The target was the bacterial flagellar basal-body rod protein FlgC.

Target sequence: MSMIKGFGILSSGMSAQRARLDLVGSNLANANTTRTQEGGPYQRRVAVFEAQGADDEPAGVSLSEVRLDQNPGPMVYDPSHPDADADGMVHMPNVNVVEEMVDMMTAARSFEANTQAFQTLRDMVAQAINIGR

Starting antibody Fv, with heavy (HC) and light (LC) chains each numbered sequentially: VH: EVQLVQSGPELKKPGASVKVSCKASGYDFTESLLNWVRQAPGQGLEWMGWILVGLSKPTYADDFKGRFVFSLDTSVSTAYLQISSLKAEDTAVYYCERMFGPYNWGQGTLVTVSS VL: DIQVTQSPSSLSASVGDRVTITCITSTDFVFILNWYQQKPGKVPKLLISGVSNLQPGVPSRFSGSGSGTDFTLTISSLQPEDVATYYCLQWLVFGSTFGQGTKVEIK

Co-folded model of the target and the binder:
């Protein structure tokens, strides 16, 4: 694998994990959003990634879509809530805090590891250039 | 409907220990993250750390690693903050906060440390 | 270490004025930026989650914006009941940091 190709694969992995982190962060920040501009509670976002390049010549990974999780969220009895229905129930986002936190911690660890690998490869290339002078 | 009820005020001498409780109701306790926040008299809010209840996993701010311990009793939906070797500078109101989902604050627990 | 710089530390304004409070983070890896209000003698209250998500029951004169390292809470028309100290909270996966607070008063 060439050093230039190695940078491409690592860079796309860092971008993918950053995109995953941003969506998980948005899900967590909206775990209490009972009414969106589209109406109804916030729906959990799921990032879908696809591998780029050929099977025998990988070139990285890219974000192919952001999908909405269609599963219903929990209902909470709060008749004084502005978004309560006729039965006094508030329809909450379908965001499970523990699951999102686990996903976020996993993605953050992967992002940190990719960042360290990228810095190491950059340093190796810089050293090689200096030696060749 | 979500409620966090904290234990009452404490008056302690330096060197003693205190355990502040935070009892949750109105939601699934195990699907939450609880912050512990300190506010010394006349001062701003200071994040002490959190506990991810479902995993019983605490995370502490750097200044609160050591004498401060977060724990749980999920059978009674209660989180605890234990402070050992109390110092005068520990005098503050201590809050628990549910973060994410329906946010809510406990009413605060005043801990006073004086000789 | 992760730092949050909140400005100004205090301000006085007239009823009806537009008020702006700023938080500058030390990193652009901020995952969640929240704004809290604490009225004198009261417990803190969440106003805005995730930069701009206004919480239920919070008046629409409050708004949040920002990206990267620069974040802003705006009160479009200050009211007497908005006298409080306002805090931003920078939340990262591995920890959180409050800004030092901004005390808002009426002239």
């Amino acid at each position: 694998m060439s050093m230039i190709k190695g940078f491409g694969i690592l860079s796309s992995g860092m971008s993918a994990q950053r995109a995953r982190l941003d969506l998980v962060g948005s899900n967590l920040a909206n775990a209490n959003t009972t009414r969106t501009q589209e109406g109804g509670p916030y729906q959990r976002r799921v990032a879908v990634f696809e591998a780029q390049g050929a099977d025998d010549e990988p070139a990285g990974v890219s974000l192919s879509e952001v999908r909405l999780d269609q599963n219903p969220g929990p209902m909470v009895y709060d008749p004084s809530h502005p978004d309560a229905d006729a039965d006094g129930m508030v329809h909450m986002p379908n965001v499970n805090v523990v699951e999102e936190m686990v996903d976020m911690m996993t993605a953050a660890r992967s992002f940190e590891a990719n960042t360290q690998a990228f810095q190491t490869l950059r340093d190796m290339v810089a050293q090689a250039i200096n030696i060749g002078r | 409907e979500v409620q966090l009820v904290q234990s009452g005020p404490e008056l302690k001498k330096p060197g003693a220990s205190v355990k502040v409780s935070c009892k949750a109701s109105g939601y699934d306790f195990t699907e939450s993250l609880l912050n512990w926040v300190r506010q010394a008299p006349g001062q701003g809010l200071e994040w002490m750390g959190w506990i991810l209840v479902g995993l019983s996993k605490p995370t502490y701010a750097d200044d609160f690693k050591g004498r401060f311990v977060f724990s749980l009793d999920t059978s009674v939906s209660t989180a605890y903050l234990q402070i050992s070797s109390l110092k005068a500078e520990d005098t503050a109101v201590y809050y628990c906060e549910r973060m994410f989902g329906p946010y809510n604050w406990g009413q605060g627990t005043l801990v006073t440390v004086s000789s | 270490d992760i730092q949050v710089t909140q400005s100004p530390s205090s301000l006085s304004a007239s009823v009806g004025d537009r008020v702006t409070i700023t938080c500058i983070t030390s990193t652009d890896f901020v995952f969640i930026l929240n704004w809290y209000q604490q009225k004198p003698g009261k417990v803190p209250k969440l106003l805005i989650s995730g930069v701009s998500n206004l919480q239920p029951g919070v008046p629409s004169r409050f708004s949040g914006s920002g990206s990267g390292t620069d974040f802003t809470l705006t009160i479009s028309s200050l009211q007497p009941e908005d006298v409080a100290t306002y805090y931003c909270l920078q939340w990262l996966v591995f920890g959180s940091t409050f800004g030092q607070g901004t005390k808002v008063e009426i002239k």

All structures and effects on binding described here were computed predictions, not measurements.

## Step 1: Two light-chain loops

LC V51A and L92F were together expected to enhance affinity, and both swaps were kept. Neither position held a steady target contact before or after. LC Val93 gained packing against target Met101, but the contacts otherwise left the improvement unexplained.

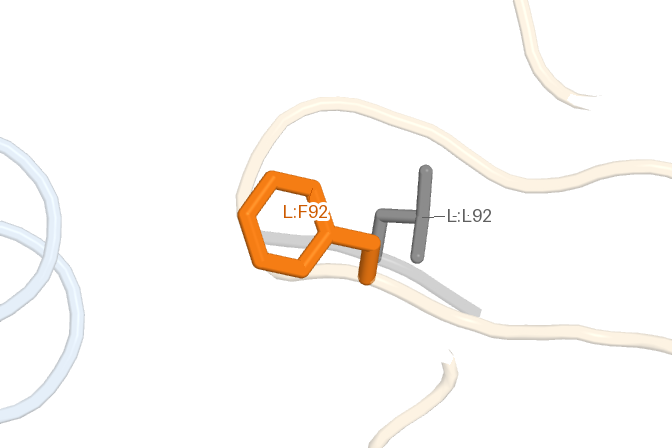
LC L92F, old side chain gray and new orange, with no target residue (blue in other close-ups) near enough to draw. Throughout, dashed lines are the polar contacts of just the one model drawn; only those that persist from model to model count as bonds in the text.

## Step 2: Larger heavy-chain residues

HC E31Y, L52R and P102K scored far below the best design so far and were discarded. The variant could not be placed reliably. HC Leu52 and Pro102 had rested on target Met101 and Met92, respectively, so charges may have suited those nonpolar partners poorly.

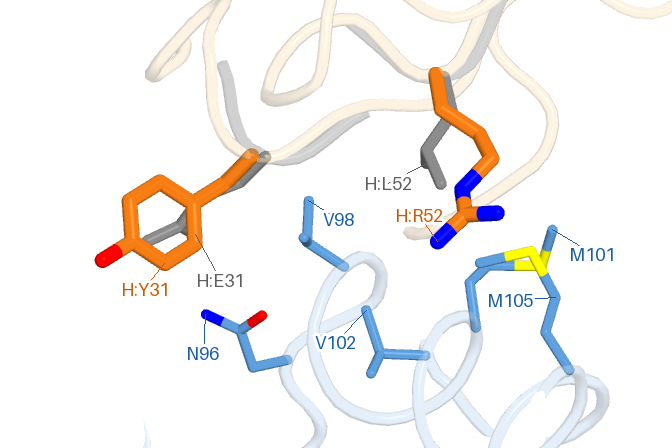
HC L52R and E31Y, overlaid on the earlier pose, near target Asn96, Val98 and Met101.

## Step 3: LC positions 31 and 53

LC F31K with N53V was superior by the score and was carried forward. LC Lys31 gave up phenylalanine's packing on target Arg18, Leu21 and Met104, while LC Val53 replaced a hydrogen bond to target Asn30 with packing. New contacts from HC Trp50 to target Met101 and LC Phe94 to target Arg109 may have helped offset the losses.

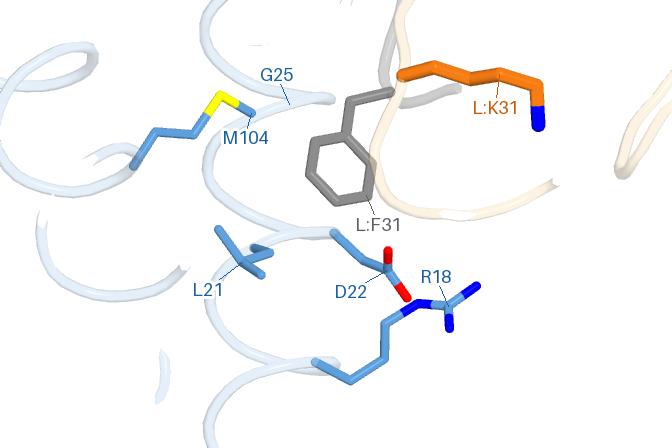
LC F31K beside target Arg18, Leu21 and Met104.

## Step 4: Nonpolar swaps in both chains

HC L52M with LC G50V and V93W was expected to reduce affinity sharply and was dropped. No trustworthy pose emerged. Previously, HC Leu52 had met target Val98 and Met101, LC Gly50 had grazed target Ala29, and LC Val93 had met target Met104 and Met105. Added bulk might have crowded these helical surfaces.

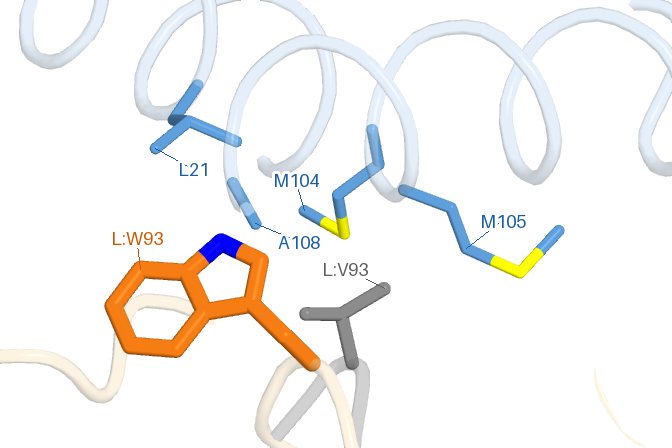
LC V93W, overlaid on the earlier pose, near target Met104, Met105 and Ala108.

## Step 5: One tryptophan in, one out

LC D28W and W91L left the score about level and were not adopted. LC Trp28 lost aspartate's salt bridge and backbone hydrogen bond to target Arg18. LC Leu91 only brushed target Met104, where tryptophan had also covered Leu28 and Met101. Neither original side chain therefore seemed indispensable.

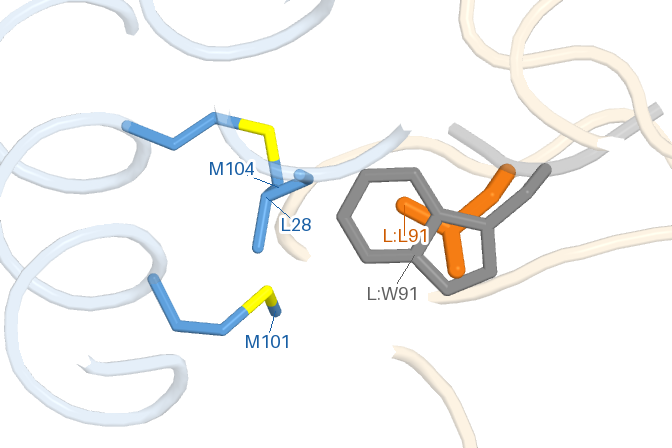
LC W91L facing target Leu28, Met101 and Met104.

## Step 6: Branched side chains

HC G101V and LC V30I made little difference to predicted affinity and were set aside. HC Val101 added packing on target Ala31 and Val97, and hydrogen bonds to target Asn96 and Asn32 appeared elsewhere. However, HC Pro102 lost target Met92, perhaps cancelling the gains. LC position 30 still made no steady contact.

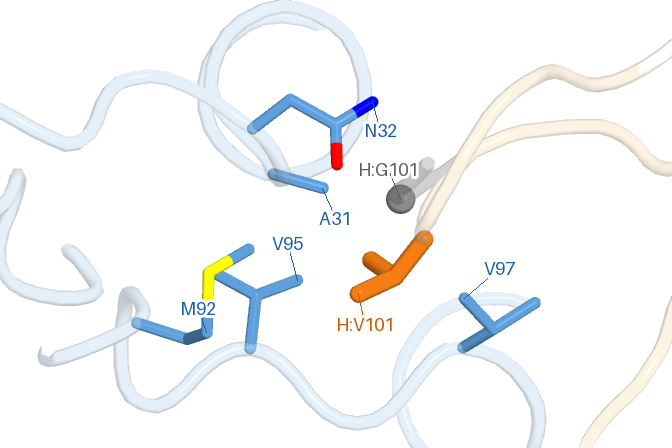
HC G101V near target Ala31, Asn32, Met92 and Val97.

## Step 7: Smaller side chains

HC E31S with LC F29L roughly tied the best design so far, which stayed in place. HC position 31 remained in marginal contact. LC Leu29 kept target Phe111 but lost Arg18 and Leu21; new packing between LC Lys31 and target Met104 possibly compensated.

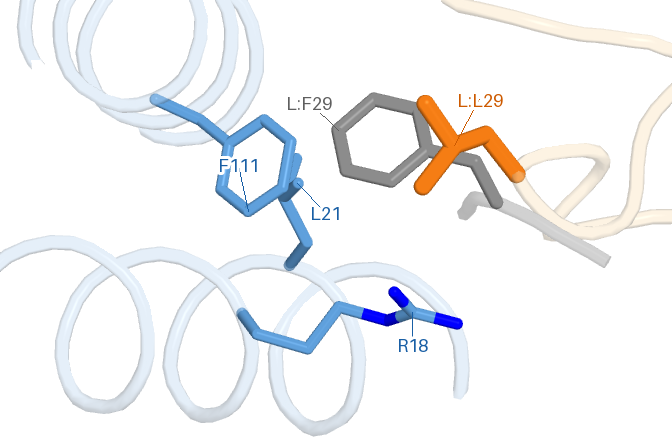
LC F29L with target Arg18, Leu21 and Phe111.

## Step 8: Acids to amides

Predicted affinity was essentially unchanged by HC E31Q and LC D28N, and neither was kept. HC Gln31 skimmed target Asn96, Val97 and Val98, as glutamate had. LC Asn28 lost the salt bridge and hydrogen bond to target Arg18, again suggesting that this charge pair contributed little.

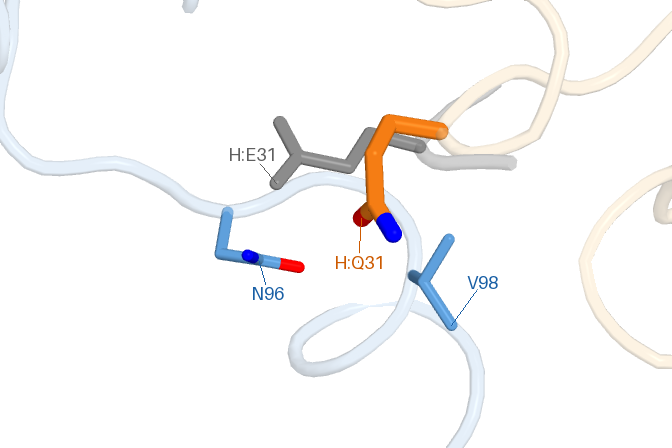
HC E31Q beside target Asn96 and Val98.

## Step 9: Methionine and asparagine

Pairing HC G101M with LC D28N proved inferior by the score, so both were dropped. HC Met101 packed against target Ala31 and Val97, while HC Pro102 lost target Met92. LC Asn28 retained only the backbone hydrogen bond to target Arg18. Because step 8 had tolerated that asparagine, methionine seemed the likelier cause, although valine had packed similarly without an overall penalty.

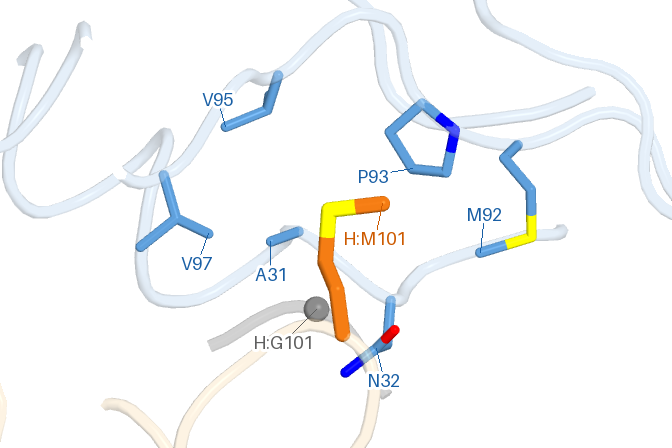
HC G101M near target Ala31, Met92 and Val97.

## Step 10: The first loop of each chain

HC D28N with LC K31F and I32T was expected to enhance affinity and became the best design so far. The restored LC Phe31 lay across target Leu21, Asp22, Gly25 and Met104, whereas lysine had lacked a steady partner. LC Thr32 surrendered isoleucine's packing on target Gly25 and Leu28, and HC position 28 stayed unengaged. The smaller neighbor may have let the ring settle against the helix, but no swap was tested alone.

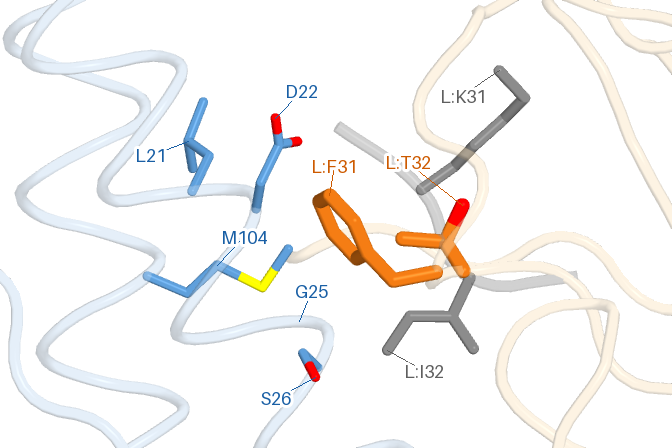
LC K31F and I32T near target Leu21, Asp22, Gly25 and Met104, with the old binder overlaid on the new pose.

## Step 11: Two heavy-chain rings

HC W50V and P102S were inferior by the score and were rejected. HC Val50 no longer reached target Met101, and HC Ser102 lost proline's packing on target Asn32 and Met92. HC Leu52 and Leu55 also lost their packing, suggesting that the hydrophobic cluster around target Val98 and Met101 had loosened.

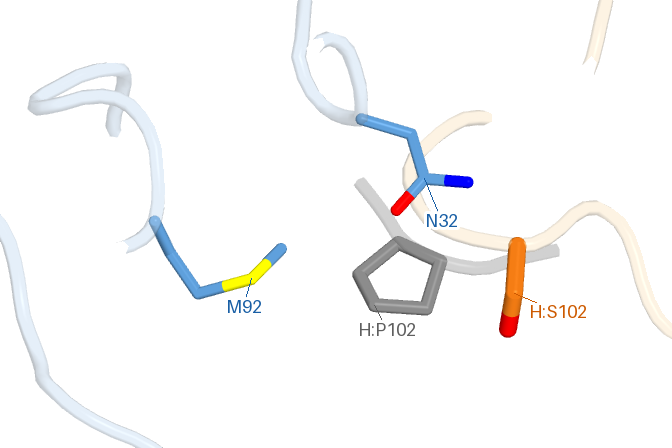
HC P102S beside target Asn32 and Met92.

## Step 12: Aliphatic exchanges

A large reduction in affinity was predicted for HC L55I with LC V93L, and neither was retained. HC Ile55 only grazed target Val98, where leucine had packed. LC Leu93 kept target Met104 but exchanged Met101 and Met105 for Leu21 and Ala108. HC Leu52 also lost target Val98, and the salt bridge to target Arg18 disappeared. Shape apparently mattered beyond hydrophobicity.

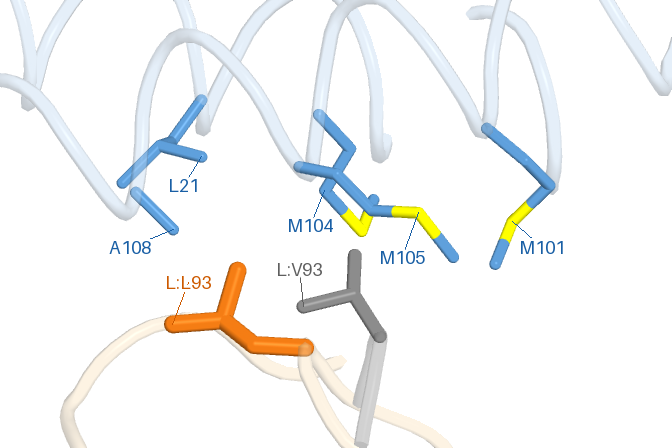
LC V93L among target Leu21, Met101, Met104, Met105 and Ala108.

## Step 13: LC positions 29 and 56

LC F29L and P56T were expected to reduce affinity and were discarded. LC Leu29 traded target Arg18 and Leu21 for Phe111. LC Thr56 met target Pro82, whereas proline had brushed Asn32 and His81, and HC Pro102 lost target Asn32. Since step 7 had tolerated F29L, either threonine or the changed surroundings could have been responsible.

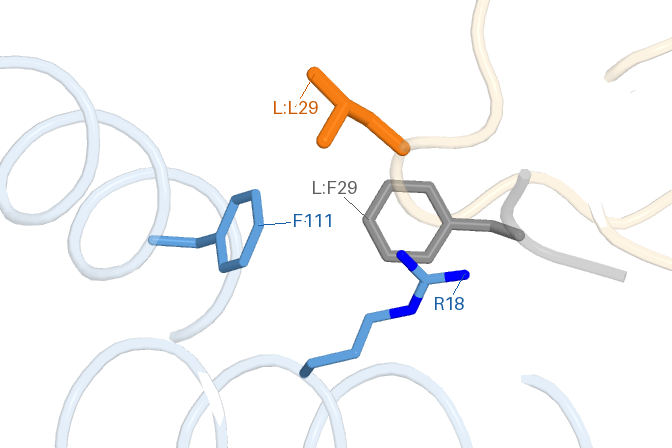
LC F29L near target Arg18 and Phe111, with the old binder overlaid on the new pose.

## Step 14: Two basic residues and a tryptophan

HC Y103R with LC V30K and F92W was superior by the score, and all three were kept. HC Arg103 hydrogen-bonded to target Ser80, whereas tyrosine had made no steady contact, and HC Val2 gained target Val76. LC Trp92 kept target Leu21 but lost Met104 and Ala108; LC position 30 remained unengaged. The wider reach around target Ser80 plausibly helped, though its share was not isolated.

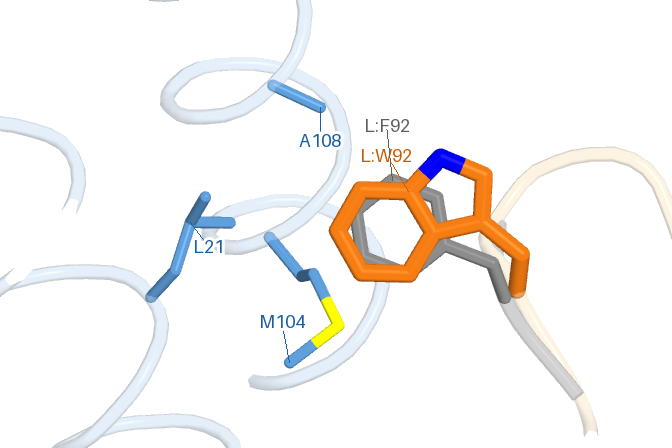
LC F92W with target Leu21, Met104 and Ala108.

## Step 15: Added bulk in three loops

HC L55F and G101I with LC F29Y scored as inferior to the best design so far and were dropped. HC Phe55 added target Val102 to its Val98 contact, HC Ile101 merely grazed target Asn32, and LC Tyr29 lost target Leu21. Contacts with target Val76, Met92 and Asn96 were lost elsewhere, perhaps outweighing the new packing.

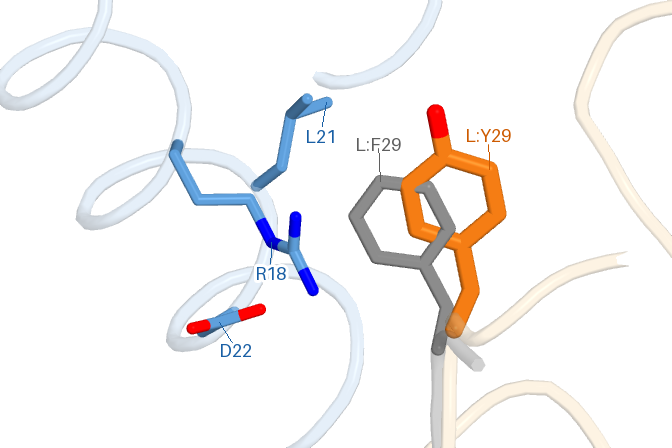
LC F29Y beside target Arg18, Leu21 and Asp22.

## Step 16: Aromatics in the third heavy-chain loop

HC M99F, G101Y and R103H were expected to reduce affinity and were not kept. HC Phe99 lost a marginal contact with target Val97, while HC Tyr101 packed against target Ala31, Asn32 and Met92. HC His103 exchanged the bond to target Ser80 for a backbone hydrogen bond to Asn32. As in step 15, losses at target Val76 and Asn96 may have offset local gains.

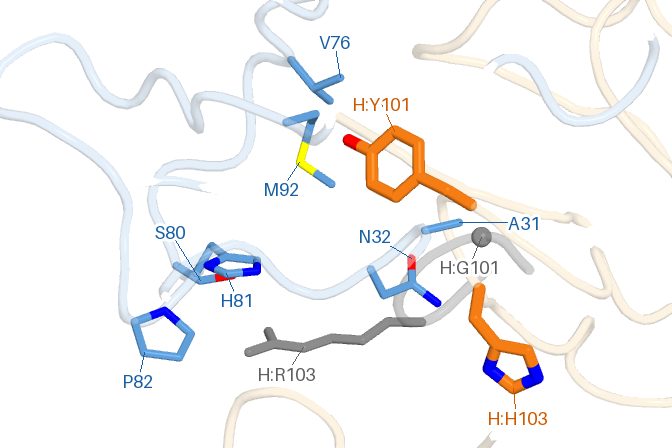
HC G101Y and R103H near target Ala31, Asn32, Ser80 and Met92.

## What the predictions favored

The design from step 14 was the best overall, far superior to the start by the score, and its interface was confidently predicted. It carried HC D28N and Y103R, plus LC V30K, I32T, V51A, N53V and L92W.

Final design: VH: EVQLVQSGPELKKPGASVKVSCKASGYNFTESLLNWVRQAPGQGLEWMGWILVGLSKPTYADDFKGRFVFSLDTSVSTAYLQISSLKAEDTAVYYCERMFGPRNWGQGTLVTVSS VL: DIQVTQSPSSLSASVGDRVTITCITSTDFKFTLNWYQQKPGKVPKLLISGASVLQPGVPSRFSGSGSGTDFTLTISSLQPEDVATYYCLQWWVFGSTFGQGTKVEIK

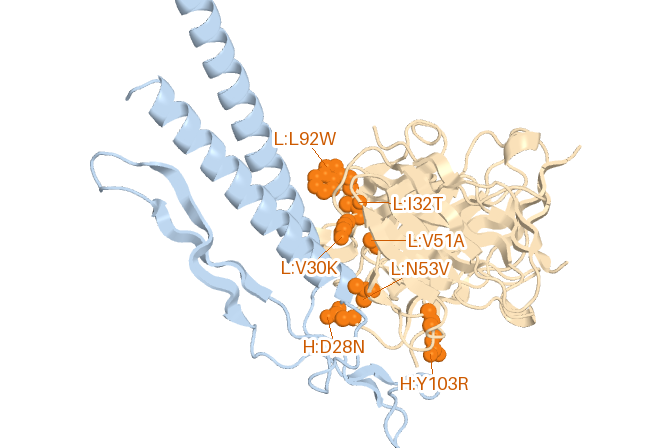
The final complex, with the target pale blue, the binder pale orange and side chains that differed from the start as orange spheres.

The predictions favored closely fitted nonpolar side chains over FlgC's helices. HC Leu33, Trp50, Leu52 and Leu55 covered the patch at target Val98 and Met101, and HC Phe100 met target Leu28 and Val97. Aromatics at LC 29, 31 and 92 gathered around target Leu21, while compact LC Val93 fitted against target Met104, Met105 and Ala108.

Around that core, the favored design placed valine at LC 53 against target Asn30 and proline at HC 102 against target Asn32 and Met92. Polar residues supplied hydrogen bonds: HC Arg103 to target Ser80, LC Gln55 to target Asn32, and LC Ser49 to the backbone of target Ala29. HC Glu31, LC Asp28 and LC Trp91 made contacts but appeared replaceable.

The predictions disfavored combinations that put charges at HC 52 and 102, shrank HC Trp50, reshaped HC Leu55, enlarged LC Val93, or replaced HC Gly101 with residues larger than valine. Because every step combined swaps, these preferences for individual positions remained inferences.